# Antibody Fv variants against a DUF503 domain-containing protein

The binder covered a mostly helical surface of the target, a DUF503 domain-containing protein from Actinomycetota. This patch was rich in arginines, interspersed with aromatic residues, small nonpolar side chains and an aspartate, and it ran into a loop bearing a proline.

Target sequence: MFTGILELDLLLGDVHSLKEKRTVVRPIVSEVRRRFEVAVAEVGHLQLHRRSLIGVAVVAPDAAHCRRVLDACERWVVARPEIEVLSAHQRLVGDDDEFEAPDVGDDEPSFAQPRQRPGEEDQP

Starting Fv: VH: QVQLVQSGAEVKKPGASVKVSCKAFGYTFTENLIHWVRQAPGQGLEWVGWINPYSGATNYAQKFQGRVTMTRDTSISTAYMELSRLRSDDTAVYYCARFDYLYNSFDIWGQGTMVTVSS VL: DIQMTQSPSSVSASVGDRVTIACRASESIRDYLNWYQQRPGKAPQLLIYAAKTLQSGVPSRFSGSGSGTDFTLTINSLQPEDFATYYCQQIHNLIATFGGGTKLEIK

Computed backbone of the complex, before any changes:
């Protein structure tokens, strides 16, 4: 079993309040969830009205499926004119050992944290 | 049942403009990008750009920047590509194609519109 | 820009033959390679996506292989309707690049 994680750091244009931010961000989150059947939420920059960190998660039997779905989410978000994607980081968590983040050698995101045993996370 | 239907052939003189339409049937027009691709006689496929029908956002190949304008009318599920300052080497069949985000491919194509630019 | 190189530019073959068409990307595109079939006077049609997956309705005599930079389309038992031009394509950041095409002619 693989878990794919995508973090999208967004810059929002012409937004002057948290209320306005919700009118931009909520449709994006809702559409990503509906189109790609993923877990998705705003997970950072919650008090900033011109920034939003969106987290996406998907589970699949193989890594390639996770990558395909996360890449589709990213493509869809990139096509939004109301936001700019400042960065996109992907990470895969496999069915394996200890706290060791895989170095995938591509554009996969790294949070400087190795994968842990299933059900356990140990941060510095 | 899902299809893209394009406007008819056009004959233009150099320096003129042409506007090709692409009408969507059988799916929600605003949910997918529309890409435009052209093919000169006897030649391969060349990407022109895309439009997001939901927002009107566009992205054009550098070769066409400044000469191409893509628009849409969501009330009639129709995308448009306008090419200005036409040259004889703009003679081509122009296709619209629907982008599939999940599979990263063009899954539905219009029938093509021949644009002939001649003196 | 990612460049796509197809070979050969044309092939002459008989019904029942096995035909192989090659496509090479100038840098790795993982498995994000598509194949399109264009019959004379018709629009292109999606044949294979994700390098190896047949589009719905495509006969099993078509197959795709490869990953990274080197890809192959194979037709295992050529039929008269397979007389067409074949294009490979990649899409990166929503920007598409096509191979030069391979014209398949039936003897």

All structures and binding outcomes here came from computational prediction, and none was measured experimentally. Numbering runs sequentially along each chain and follows no antibody scheme. Binder residues are marked VH or VL. Each trial was built on, and compared with, the best design so far, called the parent.

## Trial 1: VH tyrosine 54 to glutamine

VH Tyr54, in CDR-H2, only grazed target Arg80. With glutamine in its place, computed binding went down sharply. The variant could not be placed reliably on the target, and the faint original contact did not explain so large a loss.

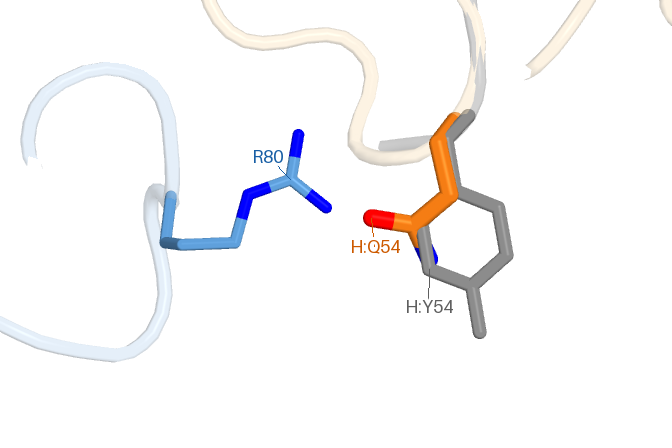
VH tyrosine 54 to glutamine near target Arg80, overlaid on the parent complex, with the old side chain gray, the new one orange and target residues blue. Here and below, any dashes link polar atoms that lie close in one sampled model; a bond that most other predictions lack is treated as absent in the text.

## Trial 2: VH tyrosine 101 to asparagine

In CDR-H3, VH Tyr101 lay against target Phe36, Arg75, Trp76 and Ala79 and made a backbone hydrogen bond to Arg75. The asparagine variant was predicted to bind much more weakly. No dependable complex emerged, probably because a small polar amide could not fill the largely hydrophobic space the ring had occupied.

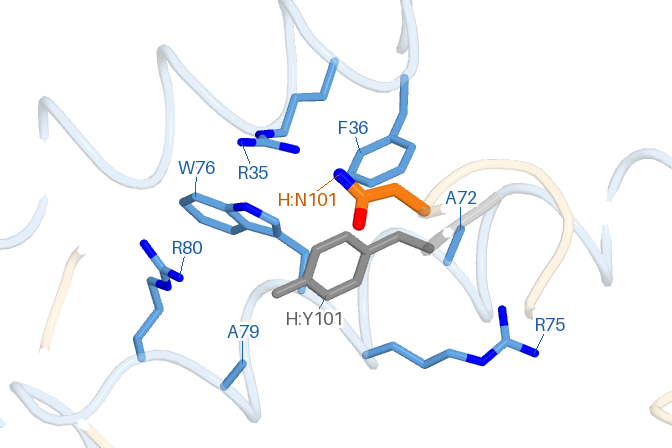
VH tyrosine 101 to asparagine, overlaid on the parent complex, among target Arg35, Phe36, Ala72, Arg75, Trp76, Ala79 and Arg80.

## Trial 3: VH serine 55 to glycine

VH Ser55, in CDR-H2, rested against target Pro81. Changing it to glycine had a large positive predicted effect, and this variant became the parent. The glycine only brushed Pro81, so added contact there was not the explanation. Its lack of a side chain, or its backbone freedom, may have let the loop sit more comfortably.

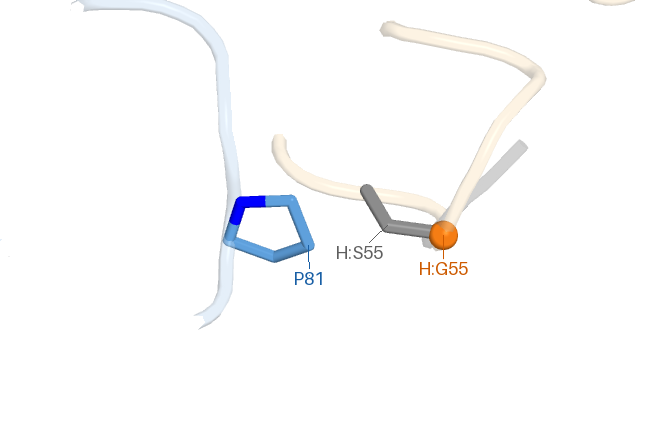
VH serine 55 to glycine beside target Pro81.

## Trial 4: VH tyrosine 54 to aspartate and VL isoleucine 29 to tyrosine

VH Tyr54 now leaned on target Arg80, while VL Ile29, in CDR-L1, had no lasting contact with the target. Computed binding went down steeply with the pair of changes.

The Fv was modelled in a different position, with VH Asp54 against target Ser17 and His49 and hydrogen-bonded to His49 and the Leu18 backbone. VL Tyr29 made no consistent contact. Its bulk might have distorted CDR-L1, but neither change was tested alone.

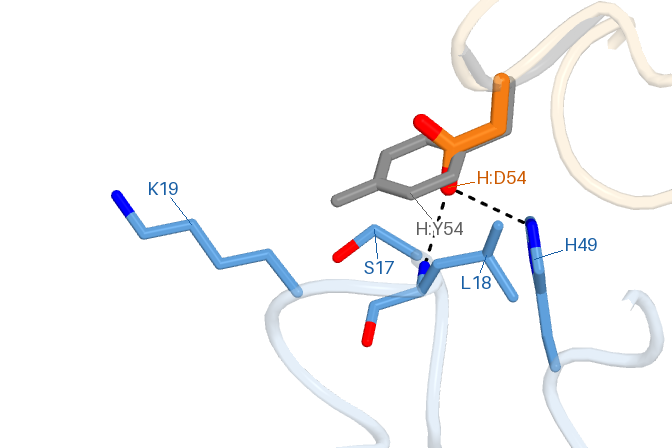
VH tyrosine 54 to aspartate near target Ser17, Leu18, Lys19 and His49, with the parent overlaid on the variant complex.

## Trial 5: VH tyrosine 54 to aspartate and VL lysine 52 to serine

The same replacement of VH Tyr54, next to target Arg80, came with a change at VL Lys52, a CDR-L2 residue without persistent target contact. This variant was predicted to bind more tightly, and both changes were carried forward.

The Fv shifted, and VH Asp54 formed a salt bridge with Arg80, while VL Ser52 stayed out of regular contact. Both changes made the binder more negative, which plausibly suited an arginine-rich surface, though their shares could not be separated.

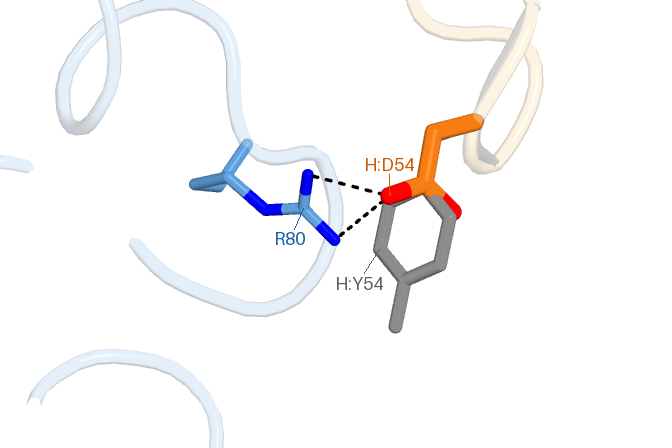
VH tyrosine 54 to aspartate beside target Arg80, with the parent overlaid on the variant complex.

## Trial 6: VH asparagine 52 to proline

VH Asn52, in CDR-H2, hydrogen-bonded to the backbone of target Ala79. The predicted effect of proline was strongly negative. The binder moved, leaving the proline in only glancing contact with Ala79. Proline cannot donate a hydrogen bond and restricts the backbone, and either property could have contributed.

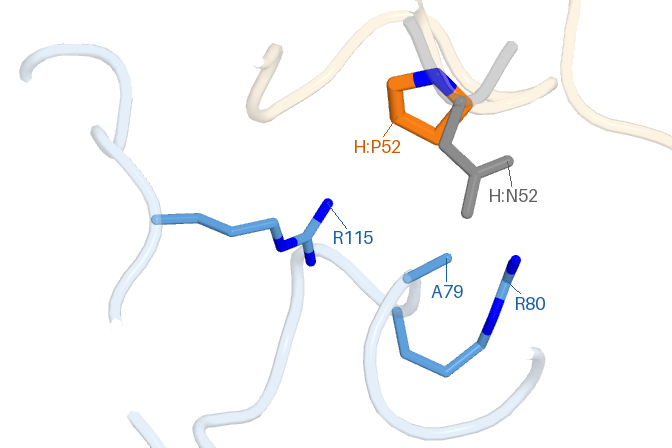
VH asparagine 52 to proline with target Ala79, Arg80 and Arg115.

## Trial 7: VL aspartate 31 to glutamine

VL Asp31, in CDR-L1, formed a salt bridge with target Arg68 in the parent. Glutamine sent computed binding far down. The Fv adopted another placement, in which VL Gln31 had no stable partner. The charge pair had likely helped to orient the binder.

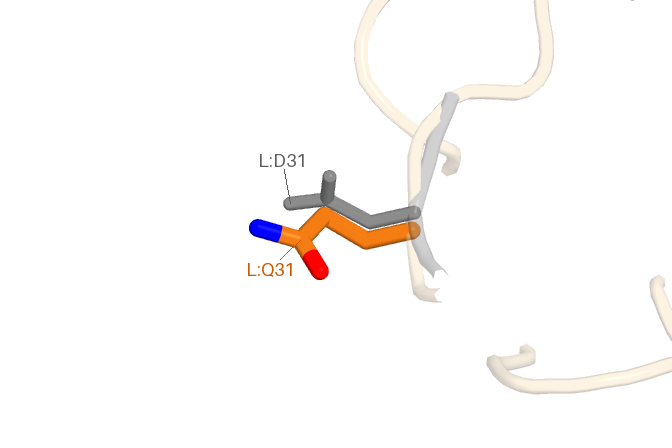
VL aspartate 31 to glutamine, with the parent overlaid on the variant complex and no target residue near enough to draw.

## Trial 8: VH asparagine 52 to leucine and VH asparagine 104 to tyrosine

Both asparagines made hydrogen bonds: VH Asn52 to the target's Ala79 backbone, and VH Asn104, in CDR-H3, to target Arg75, against which it also lay. The double variant was predicted to bind far more weakly. It yielded no trustworthy arrangement. Leucine lacks a polar side chain and tyrosine needs more room, so either could have been responsible.

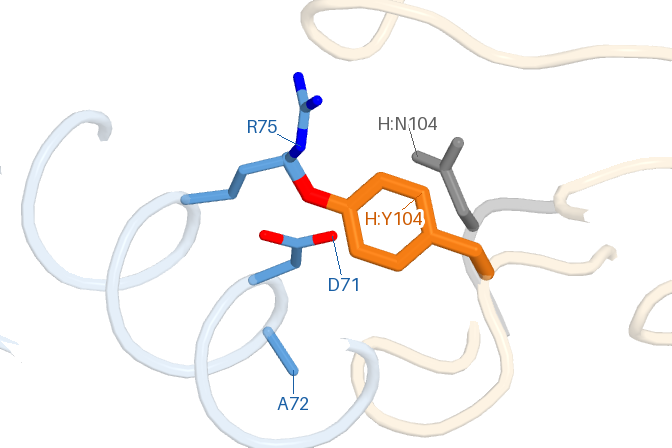
VH asparagine 104 to tyrosine with target Asp71, Ala72 and Arg75.

## Trial 9: VH tryptophan 50 to lysine and VH aspartate 54 to leucine

Within CDR-H2, VH Trp50 covered target Ala79 and VH Asp54 paired with target Arg80. Together the changes had a large negative predicted effect.

In the shifted complex, VH Lys50 found no regular partner and VH Leu54 lay on target Pro81. VH Tyr101 gained contact with target Ala79, but VH Ala57 left Pro81, VH Tyr103 left target Arg68, and VL Tyr32 lost its hydrogen bond to target Arg75. Lost packing, the missing salt bridge and added positive charge were all plausible causes.

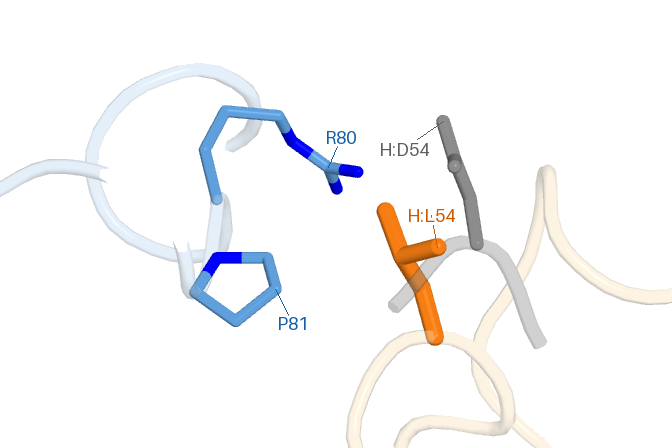
VH aspartate 54 to leucine beside target Arg80 and Pro81.

## Trial 10: VH asparagine 104 to tryptophan and VL aspartate 31 to glutamate

These changes altered the hydrogen-bond partner of target Arg75, VH Asn104, and the salt-bridge partner of target Arg68, VL Asp31. Computed binding went down heavily. No reliable structure of the complex resulted. Since glutamate kept the charge, crowding by tryptophan seemed the likelier cause, although the longer acid might also have fitted poorly.

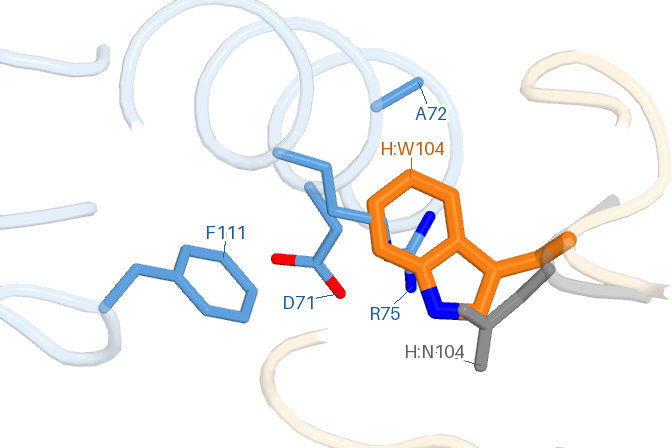
VH asparagine 104 to tryptophan, overlaid on the parent complex, with target Asp71, Ala72, Arg75 and Phe111.

## Trial 11: VH glycine 55 to aspartate

VH Gly55 scarcely reached target Pro81. With aspartate there, the Fv was predicted to bind much more weakly. It shifted, and the aspartate touched Pro81 and formed a salt bridge with target Arg80, but also came near target Glu82. Repulsion from that acid, or the loss of glycine's compactness and flexibility, may have outweighed the new bridge.

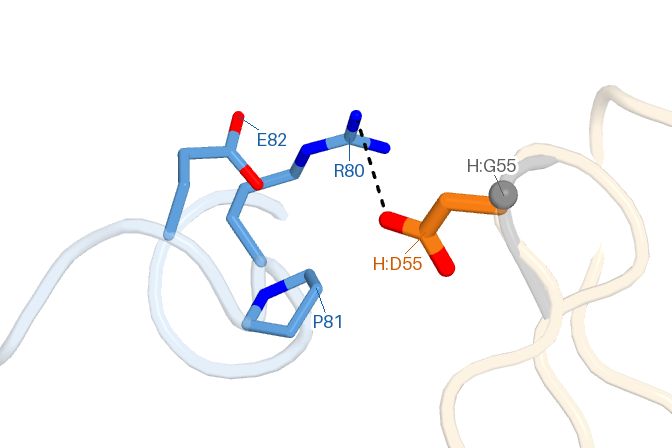
VH glycine 55 to aspartate near target Arg80, Pro81 and Glu82, with the parent overlaid on the variant complex.

## Trial 12: VL aspartate 31 to asparagine and VL asparagine 93 to arginine

VL Asp31 paired with target Arg68, while VL Asn93, in CDR-L3, skimmed target Ser110 and Phe111. The predicted effect of replacing both was strongly negative, and the binder's placement became uncertain. Removing an acid while adding an arginine probably worked against this positively charged site.

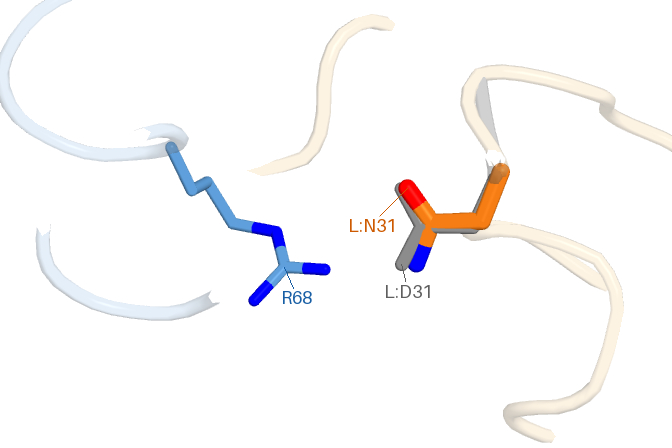
VL aspartate 31 to asparagine near target Arg68, overlaid on the parent complex.

## Trial 13: VL tyrosine 32 to aspartate

VL Tyr32, in CDR-L1, sat against target Asp71 and hydrogen-bonded to both it and target Arg75. Computed binding went up with aspartate, making this variant the parent.

The binder shifted, those hydrogen bonds disappeared, and VL Asp32 lay near the like charge of Asp71. These contacts did not explain the gain. Longer-range attraction to the surrounding arginines was one possibility.

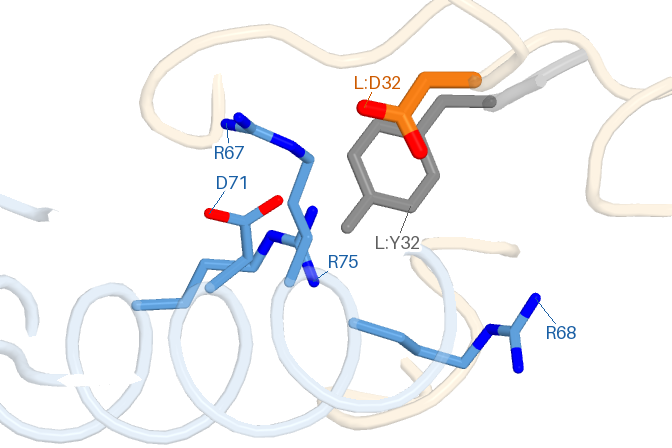
VL tyrosine 32 to aspartate with target Arg67, Arg68, Asp71 and Arg75.

## Trial 14: VH asparagine 104 to tryptophan

VH Asn104, still touching and hydrogen-bonded to target Arg75, was here changed alone. The variant was predicted to bind far more weakly and gave no credible complex. Tryptophan was thus enough for a large loss by itself. Together with trials 8 and 10, this suggested a snug polar site with little room for an aromatic ring.

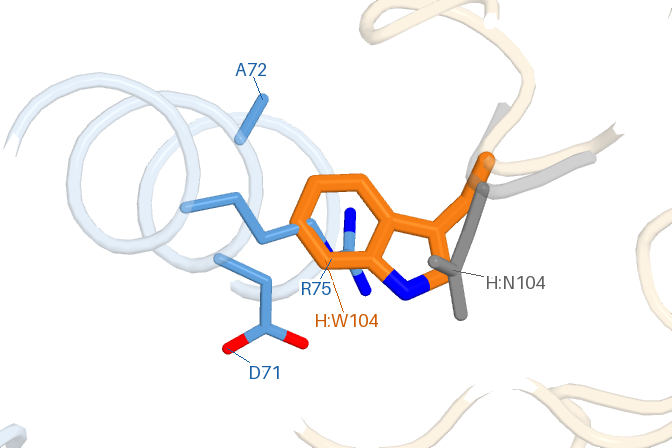
VH asparagine 104 to tryptophan, overlaid on the parent complex, with target Asp71, Ala72 and Arg75.

## Trial 15: VH phenylalanine 99 to aspartate

VH Phe99, in CDR-H3, pressed against target Arg75. Aspartate brought computed binding down. The Fv moved, and the new acid made no sustained contact with the target. It was probably too short to replace the ring's packing against the arginine, despite its complementary charge.

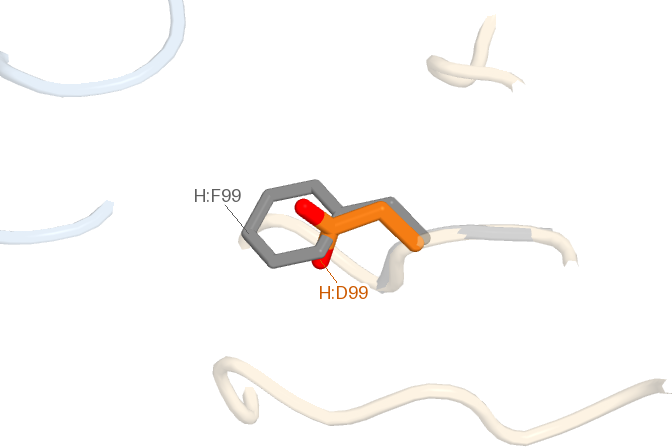
VH phenylalanine 99 to aspartate, with the parent overlaid on the variant complex and no target residue near enough to draw.

## Trial 16: VH glutamate 31 to aspartate and VH glycine 55 to isoleucine

VH Glu31, in CDR-H1, formed a salt bridge with target Arg34 and met target Arg35 through packing and a backbone hydrogen bond. VH Gly55 lightly touched target Pro81. The combined predicted effect was negative.

VH Asp31 kept the backbone bond and bridged to both arginines, while VH Ile55 lay against target Arg80 and Pro81. These contacts offered no clear reason for the loss. A preference for glycine at VH position 55 would fit trials 3 and 11, but isoleucine was not tested alone.

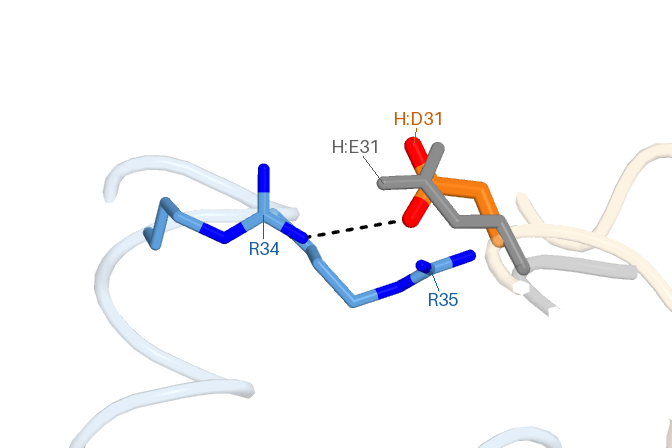
VH glutamate 31 to aspartate with target Arg34 and Arg35.

## The best design and what the target favored

The variant from trial 13 ranked highest and was predicted to bind much more tightly than the start, with a confidently modelled interface. It carried VH tyrosine 54 to aspartate, VH serine 55 to glycine, VL tyrosine 32 to aspartate and VL lysine 52 to serine.

Final Fv: VH: QVQLVQSGAEVKKPGASVKVSCKAFGYTFTENLIHWVRQAPGQGLEWVGWINPDGGATNYAQKFQGRVTMTRDTSISTAYMELSRLRSDDTAVYYCARFDYLYNSFDIWGQGTMVTVSS VL: DIQMTQSPSSVSASVGDRVTIACRASESIRDDLNWYQQRPGKAPQLLIYAASTLQSGVPSRFSGSGSGTDFTLTINSLQPEDFATYYCQQIHNLIATFGGGTKLEIK

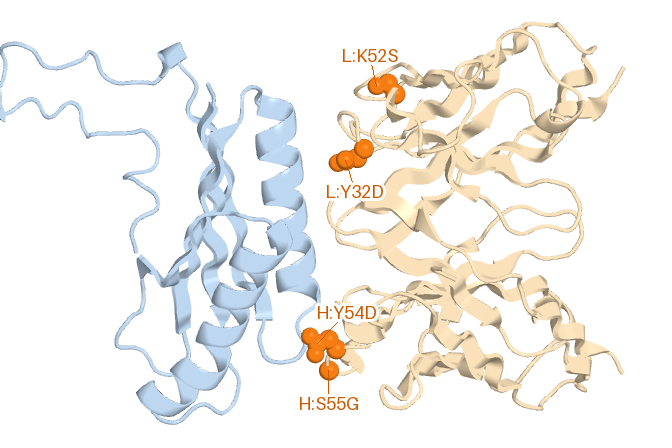
The whole final complex, with the target pale blue, the binder pale orange and side chains that differ from the start as orange spheres.

At the centre of the site, the predictions favored aromatic packing: VH Tyr101 on target Phe36, Arg75 and Trp76, and VH Phe99 on Arg75. They also favored compact hydrogen-bonding side chains, with VH Asn104 at Arg75 and VH Asn52 at the target's Ala79 backbone. VH Trp50 covered Ala79, though it was never changed alone. Untested VH Leu33, Ala57, Leu102 and Tyr103 and VL Leu94 added packing, and VL Arg30 paired with target Asp71.

Around that centre, the favored designs had glycine at VH position 55 and acids near the target's arginines, with VH Glu31 at Arg34 and VH Asp54 at Arg80. Aspartate was also preferred at VL positions 31 and 32, although neither showed a salt bridge in the final model. Negative charge did not help everywhere, as aspartate at VH position 55 or 99 lowered computed binding. The predictions also argued against stripping the central aromatic rings, putting proline at VH position 52 or a bulky ring at VH position 104, and, on the evidence of paired changes only, adding positive charge.